The surface that the binder covers on this target, a DUF86 domain-containing protein from Enterococcus, is made of helices and adjoining loops that mix charged, polar and hydrophobic side chains.

Target sequence: MNSDKTNQTLREIVACCQNIQQLIEYFGDNPTIFVQTNEYICAVIGQCMFLRDLVRFSLPYQWKQDHQEVVWIRVVRICNMCAHPYKNRLNLFRLWFFIKCDIPVLVAFCQKFLAQKK

Starting minibinder, 75 residues: DIKFIPDPDSDNVYASAKITINGHPATILAVPADDPGLGTQYEIFVELPDRIVKGRAPDRKALRELVRALRRNLR

Co-folded model of the target and the binder:
């Protein structure tokens, strides 16, 4: 089931992902730069914390089960590293590959779903 | 031969190991599988001078095969 609240949540998810993609353009598409640049890391962490909350709390469980094109549990687990870095042992390589490889898939799915809603 | 150090406090990384691939540092992580029914999967990150090579293996046997393949094919 799709609702106006779900669509609004998906638009917010796209915004977080696009902010992350803009950070990659601004700081550099290079994992060595990422792991060495605290401002880059911190900015990505901030967006991932918002993304975690949107996916975990604002997308309905059954809706996520119906749309397994995205591995929602992996999105939540990786972003959760950012929220509790000591407890979850933040790994910057995992975070880098998440923003480079998973974020574009998530954006593409959300935009495709939103475009189909009329 | 791959010596894992457990991390019992982490929800996202169960254990990690450090090895070398042809002199390059590599980190192996034991993480929750994407399919919750499958338990544990493995990710390897090889640090080359200009890039990071990522590999993934569904179990320890596949991980050992991946390490051998990386040692054969990376310079």
């Amino acid at each position: 089931m799709n609702s106006d609240k779900t669509n609004q949540t998906l638009r917010e998810i796209v915004a977080c992902c696009q902010n992350i993609q803009q950070l990659i353009e601004y700081f550099g598409d290079n994992p060595t730069i990422f792991v060495q640049t605290n401002e880059y890391i911190c900015a990505v962490i901030g967006q991932c914390m918002f993304l975690r909350d949107l996916v975990r709390f604002s997308l309905p469980y059954q809706w996520k089960q119906d749309h397994q094109e995205v591995v929602w549990i992996r999105v939540v687990r990786i972003c959760n590293m950012c929220a509790h870095p000591y407890k979850n042992r933040l790994n910057l390589f995992r975070l880098w590959f998440f923003i480079k490889c998973d974020i574009p898939v998530l954006v593409a799915f959300c935009q495709k779903f939103l475009a189909q809603k009329k | 031969d791959i010596k894992f150090i457990p991390d019992p406090d982490s929800d996202n990384v169960y254990a990690s190991a450090k090895i070398t691939i042809n002199g390059h540092p590599a980190t192996i992580l034991a993480v929750p599988a994407d399919d919750p029914g499958l338990g544990t999967q493995y990710e390897i990150f090889v640090e080359l001078p200009d890039r990071i090579v990522k590999g993934r293996a569904p179990d320890r046997k596949a991980l050992r095969e991946l390490v051998r393949a990386l040692r054969r094919n990376l310079r």

Every structure and binding outcome here comes from calculation, with no experimental measurement behind it. Each trial mutates the template, the best binder so far, and is compared with it.

## Trial 1: positions 9 and 29

What happens on mutating Asp9 to Ser and Leu29 to Phe?

Prediction: The design ranks better and becomes the template. On binder strand 2, Leu29 lies against target Asn91 and Arg94; in a shifted pose, Phe29 meets target Phe93, Arg94 and Phe97. Loop position 9 only grazes the target before and after. Aromatic packing is the likelier cause, although the mutations are not separated.

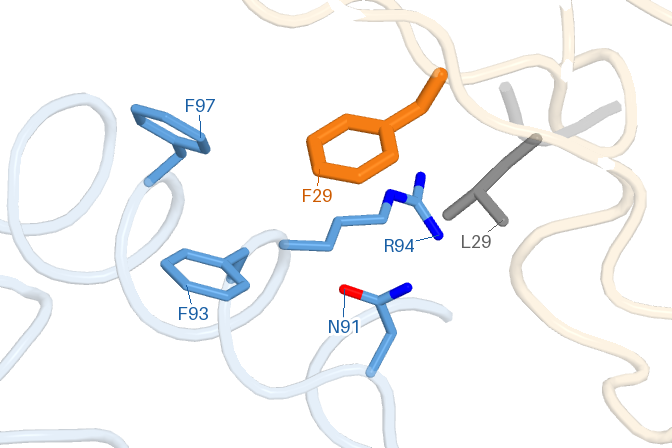
Leu29 to Phe, with the old side chain gray, the new one orange, and target Asn91, Phe93, Arg94 and Phe97 blue. Dashes in these pictures mark polar contacts in a single prediction; the text goes by what most predictions agree on, which may be fewer bonds.

## Trial 2: positions 54 and 56

How do Lys54 to Met and Arg56 to Leu fare on strand 4?

Prediction: They are predicted to impair binding and are dropped. Both remove positive charge near target Arg74, but Lys54's salt bridge to target Asp102 goes too. The pose shifts, with Met54 against target Phe97 and Leu56 lacking a steady partner. The lost bridge may outweigh the reduced repulsion.

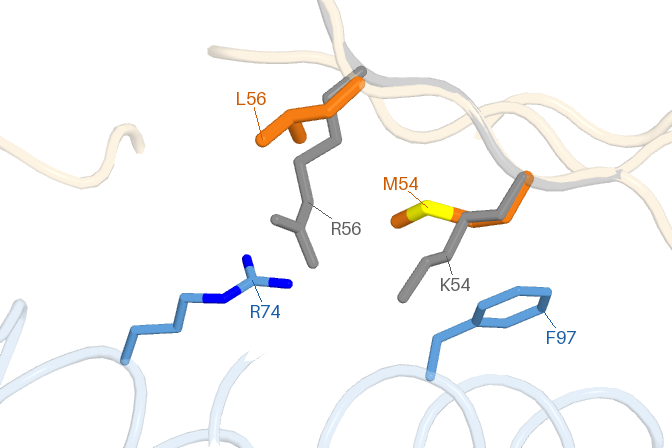
Lys54 to Met and Arg56 to Leu near target Arg74 and Phe97, with the old binder superimposed on the new pose.

## Trial 3: positions 34 and 35

What follows from Asp34 to Phe and Asp35 to Leu?

Prediction: The pair ranks far worse, so the template stays. In this binder loop, Asp34's backbone hydrogen-bonds to target Arg77, which Asp35 brushes. Acidic residues plausibly suit that positive neighborhood, but the variant cannot be placed reliably enough to check.

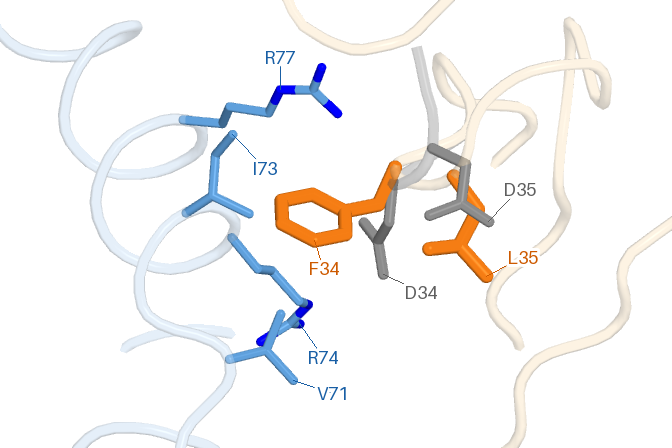
Asp34 to Phe and Asp35 to Leu, overlaid on the template's pose near target Arg74 and Arg77.

## Trial 4: positions 29 and 43

What about Phe29 to Tyr with Glu43 to Asp?

Prediction: The calculation strongly disfavors them, and neither is kept. Phe29 sits among target Phe93, Arg94 and Phe97, while Glu43, on strand 3, forms salt bridges with target Arg74 and Arg94. A hydroxyl may be costly to bury, or the shorter acid may not reach, but no dependable model of the complex emerges.

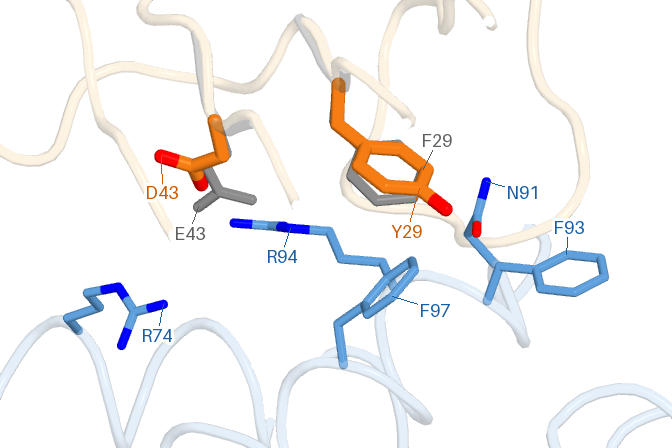
Phe29 to Tyr and Glu43 to Asp, overlaid on the template's pose near target Arg74, Phe93, Arg94 and Phe97.

## Trial 5: positions 45 and 54

How does the binder respond to Phe45 to Tyr and Lys54 to Ala?

Prediction: The modelled interaction gets weaker, and the template stands. Phe45, on strand 3, contacts target Phe97 and Cys101; as the binder shifts, Tyr45 contacts target Phe93, Arg94 and Phe97. Ala54 also touches that last ring but cannot pair with target Asp102, a loss shared with trial 2 and possibly responsible.

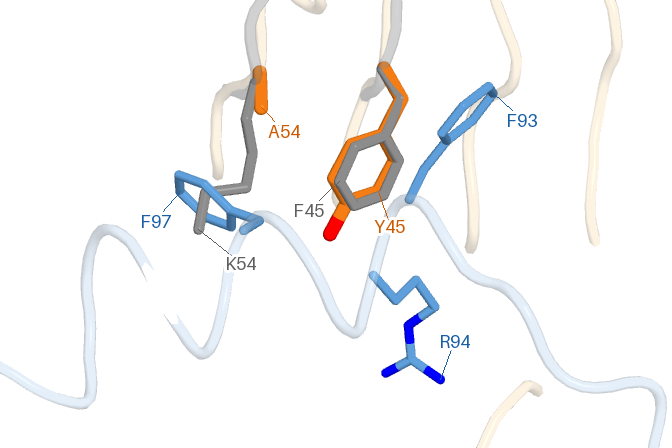
Phe45 to Tyr and Lys54 to Ala near target Phe93, Arg94 and Phe97, with the old binder superimposed on the new pose.

## Trial 6: positions 13 and 43

What do Val13 to Phe and Glu43 to Leu do?

Prediction: They are predicted to destabilize the complex greatly and are discarded. Binder loop residue Val13 rests against target Asn91 and Arg94, where a ring might be crowded. Leucine cannot replace Glu43's salt bridges. With the variant's placement uncertain, either could be responsible.

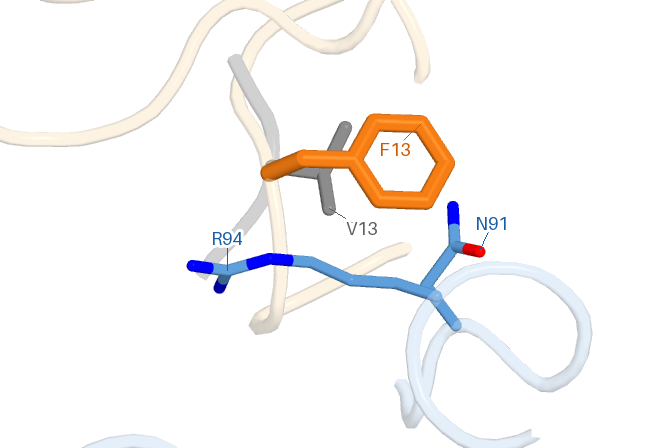
Val13 to Phe, overlaid on the template's pose near target Asn91 and Arg94.

## Trial 7: positions 43 and 54

What if Glu43 to Leu comes with Lys54 to Arg?

Prediction: This also ranks far worse and is set aside. No reliable pose is found. Arginine keeps the charge that pairs with target Asp102, so suspicion falls on losing Glu43's bridges to target Arg74 and Arg94, though that mutation is not isolated.

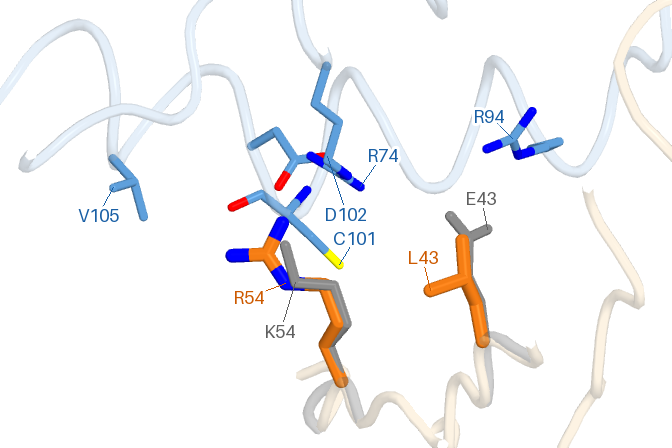
Glu43 to Leu and Lys54 to Arg, overlaid on the template's pose near target Arg74, Arg94 and Asp102.

## Trial 8: position 27

What is the effect of Thr27 to Trp?

Prediction: It is predicted to improve binding and joins the template. On strand 2, Thr27 reaches only target Phe97, whereas Trp27 spans target Phe93 and Phe97, probably covering more hydrophobic surface with its broad ring. Elsewhere, target Arg74 switches its salt bridge from binder Glu43 to Asp34.

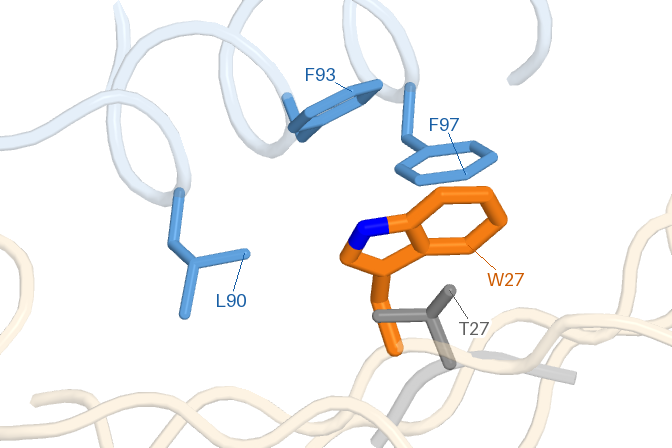
Thr27 to Trp beside target Leu90, Phe93 and Phe97.

## Trial 9: positions 29 and 56

Where do Phe29 to Leu and Arg56 to Ser lead?

Prediction: The modelled interaction gets much weaker, and neither carries forward. In a shifted pose, Leu29 keeps target Arg94 but loses target Phe93 and Phe97. Ser56 gives up both packing and likely repulsion with target Arg74. Together with trial 1, this suggests that the ring at 29 matters.

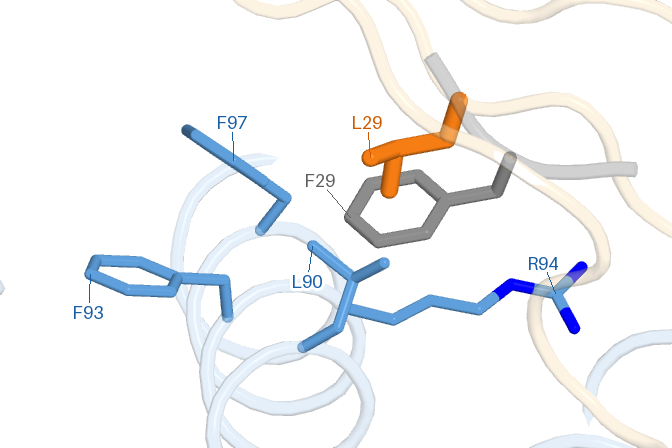
Phe29 to Leu beside target Leu90, Phe93, Arg94 and Phe97.

## Trial 10: positions 13 and 34

How do Val13 to Thr and Asp34 to Trp compare with the template?

Prediction: They rank worse and are dropped. Thr13 keeps valine's contacts and adds a hydrogen bond to target Arg94. Trp34 stays against target Val71 but trades the salt bridge with target Arg74 for packing, which may be a poor exchange.

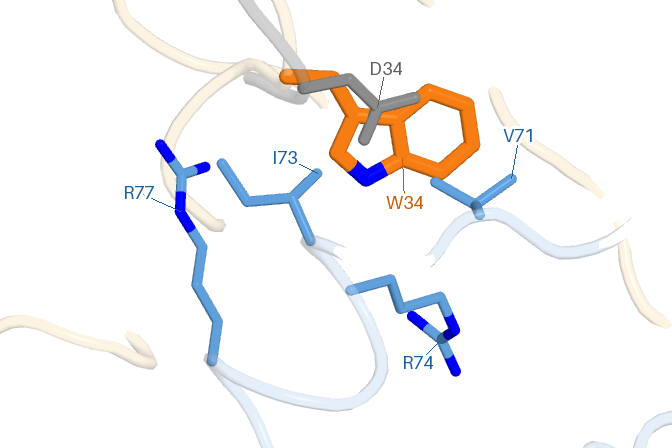
Asp34 to Trp beside target Val71, Ile73, Arg74 and Arg77.

## Trial 11: positions 17 and 47

What comes of Ala17 to Asp and Glu47 to Tyr?

Prediction: The pair is disfavored by the calculation, leaving the template unchanged. Asp17, on strand 1, newly grazes target Leu90. Tyr47, on strand 3, keeps target Pro31 and adds target Phe93 and Trp96. However, binder Trp27 loses target Phe97 and binder Phe29 loses target Phe93, so the added ring may compete with those already there.

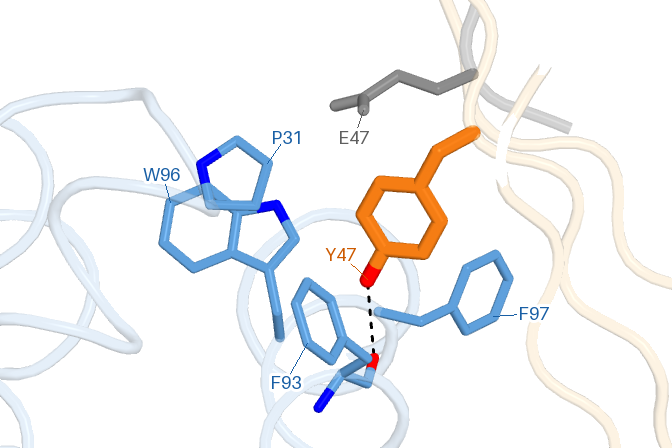
Glu47 to Tyr beside target Pro31, Phe93, Trp96 and Phe97.

## Trial 12: positions 34 and 36

How does the loop take Asp34 to Gly and Pro36 to Trp?

Prediction: These mutations are predicted to impair binding and are not kept. Neither new residue holds a steady contact. Asp34's bridge to target Arg74 disappears, and binder Pro32 and Ala33 release target Arg77. Adding glycine and removing proline may also loosen the loop.

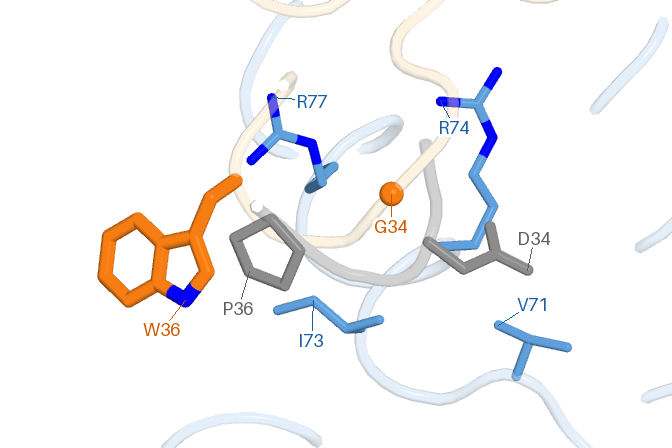
Asp34 to Gly and Pro36 to Trp beside target Val71, Arg74 and Arg77.

## Trial 13: position 7

What does Asp7 to Gln do?

Prediction: It ranks far worse, and the template stays. Binder loop residue Asp7 has no steady target partner, and the variant has no trustworthy pose, so contacts do not explain the result.

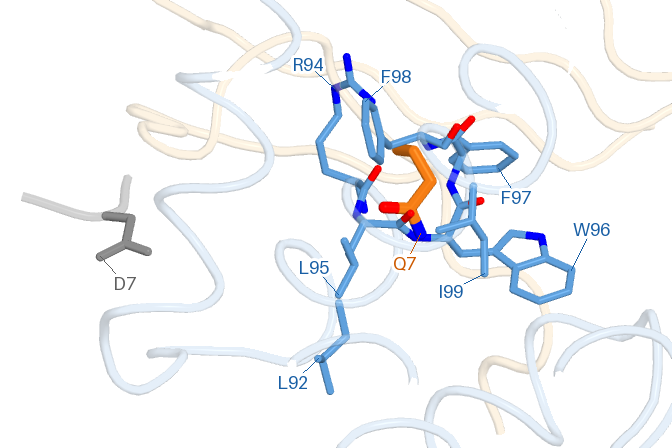
Asp7 to Gln, overlaid on the template's pose, with target residues including Arg94 and Phe97.

## Trial 14: positions 16 and 29

What happens with Ser16 to Tyr and Phe29 to Tyr?

Prediction: The pair is strongly disfavored and discarded. Ser16, on strand 1, has no lasting contact, and the variant cannot be positioned with confidence. As in trial 4, a hydroxyl at 29 may fit poorly against target Phe93 and Phe97, though bulk at 16 could also matter.

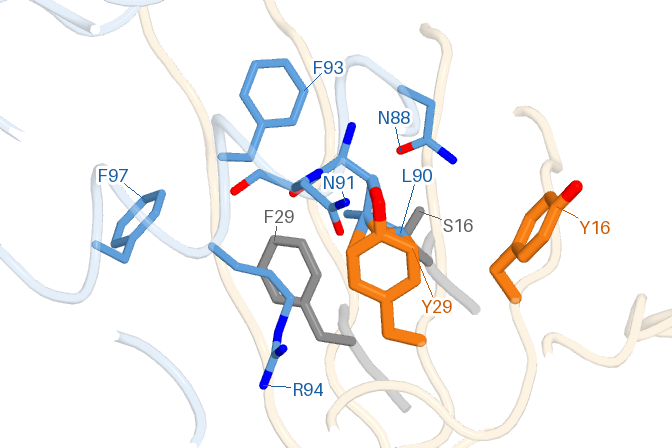
Ser16 to Tyr and Phe29 to Tyr beside target Asn88, Phe93, Arg94 and Phe97.

## Trial 15: positions 7 and 12

What if Asp7 to Gln is paired with Asn12 to Phe?

Prediction: The modelled interaction gets stronger, and both enter the template. Binder loop residue Asn12 touches only target Met81; Phe12 adds target Arg77, Ile78 and Arg94, whose hydrocarbon portions can suit a ring. Gln7 now hydrogen-bonds to target Asn91 and the backbone of target Asn88. Since Gln7 alone ranks far worse, Phe12 appears to make the difference.

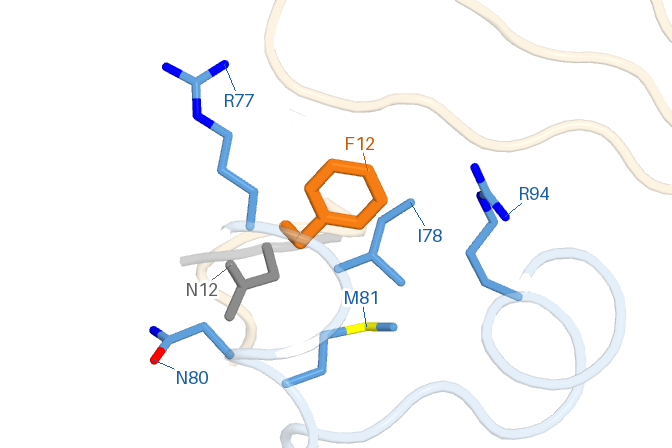
Asn12 to Phe beside target Arg77, Ile78, Met81 and Arg94.

## Trial 16: positions 41 and 47

How do Gln41 to Glu and Glu47 to Gln fare on strand 3?

Prediction: They are predicted to stabilize the complex and are kept. Position 41 has no steady contact either way, and position 47 goes from grazing target Pro31 to grazing target Phe97. Binder Ser9 gains contact with target Asn88, but these small differences do not clearly explain the gain.

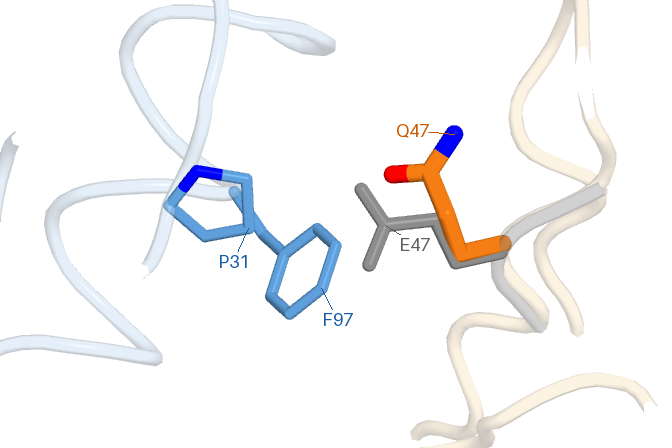
Glu47 to Gln beside target Pro31 and Phe97.

## Trial 17: positions 27 and 29

What results from Trp27 to Thr and Phe29 to Leu?

Prediction: Restoring these starting residues is predicted to impair binding greatly, so the template holds. Thr27 retains only target Phe97, and Leu29 only target Arg94. Neither reaches target Phe93, supporting the inference that this patch favors large rings.

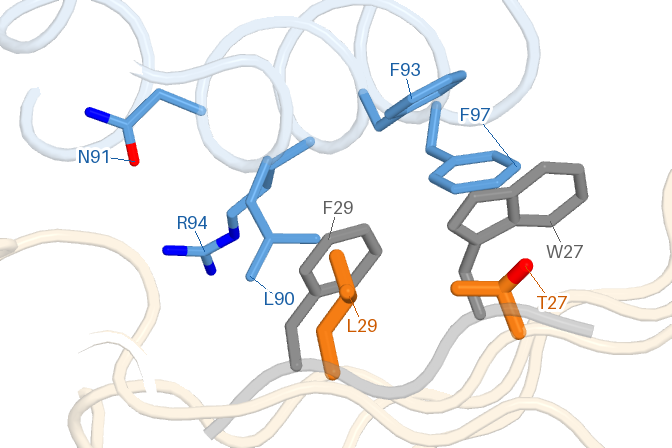
Trp27 to Thr and Phe29 to Leu beside target Asn91, Phe93, Arg94 and Phe97.

## Trial 18: positions 27 and 45

What about Trp27 to Ser with Phe45 to Leu?

Prediction: The design ranks far worse and is dropped. In the template, these two rings together cover target Phe93, Arg94, Phe97 and Cys101. Smaller side chains probably cover less, although the variant's pose is too uncertain to show it.

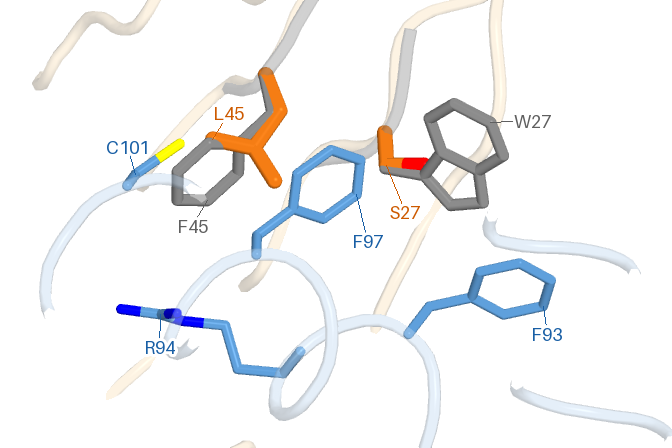
Trp27 to Ser and Phe45 to Leu, overlaid on the template's pose near target Phe93, Arg94, Phe97 and Cys101.

## Trial 19: positions 13 and 56

What is the effect of Val13 to Tyr and Arg56 to Asn?

Prediction: The calculation strongly disfavors the pair, and neither is kept. Tyr13 leaves target Asn91 for target Met81 and hydrogen-bonds to target Arg94, while binder Phe12 loses that methionine, suggesting crowding. Asn56 removes the like charge near target Arg74 but finds no steady partner.

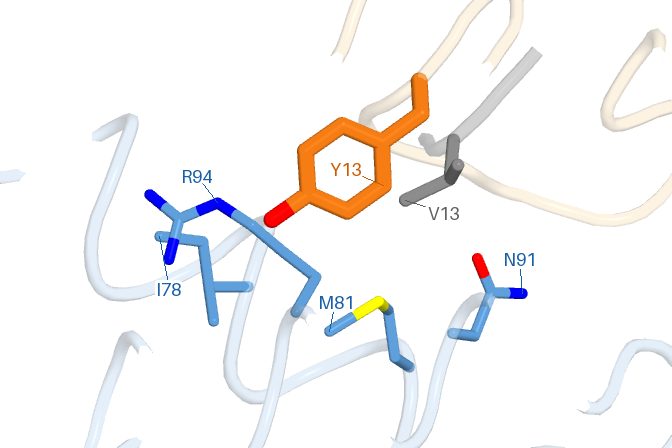
Val13 to Tyr beside target Ile78, Met81, Asn91 and Arg94.

## The resulting design

The best design is the template from trial 16, which ranks far better than the start and has a confidently predicted interface. It carries Asp7 to Gln, Asp9 to Ser, Asn12 to Phe, Thr27 to Trp, Leu29 to Phe, Gln41 to Glu and Glu47 to Gln.

Its sequence: DIKFIPQPSSDFVYASAKITINGHPAWIFAVPADDPGLGTEYEIFVQLPDRIVKGRAPDRKALRELVRALRRNLR

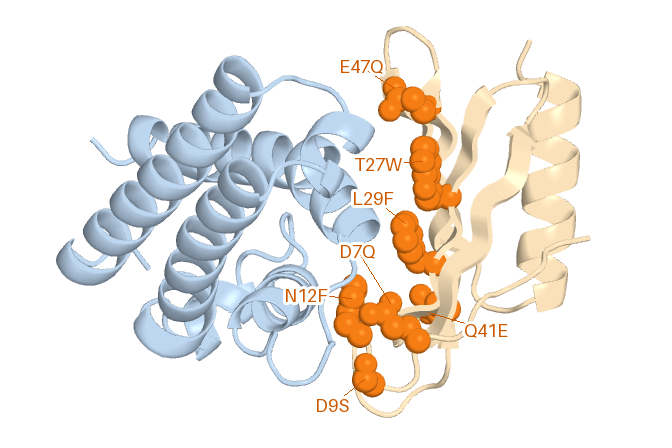
The whole complex, with the target pale blue, the binder pale orange and side chains that differ from the start as orange spheres.

## What does this target want from a binder?

The predictions favor an aromatic center: binder Trp27, Phe29 and Phe45 over the patch formed by target Phe93, Arg94 and Phe97, with binder Phe12 against target Ile78 and Met81. Around it they favor complementary charges, with binder Asp34, Glu43 and Lys54 pairing with target Arg74, Arg94 and Asp102, respectively.

They disfavor shrinking the central rings, replacing those charged residues, putting tyrosine at binder position 29 or 45, and adding rings at 13 or 47. Most of these lessons rest on paired mutations, so each position's share remains an inference.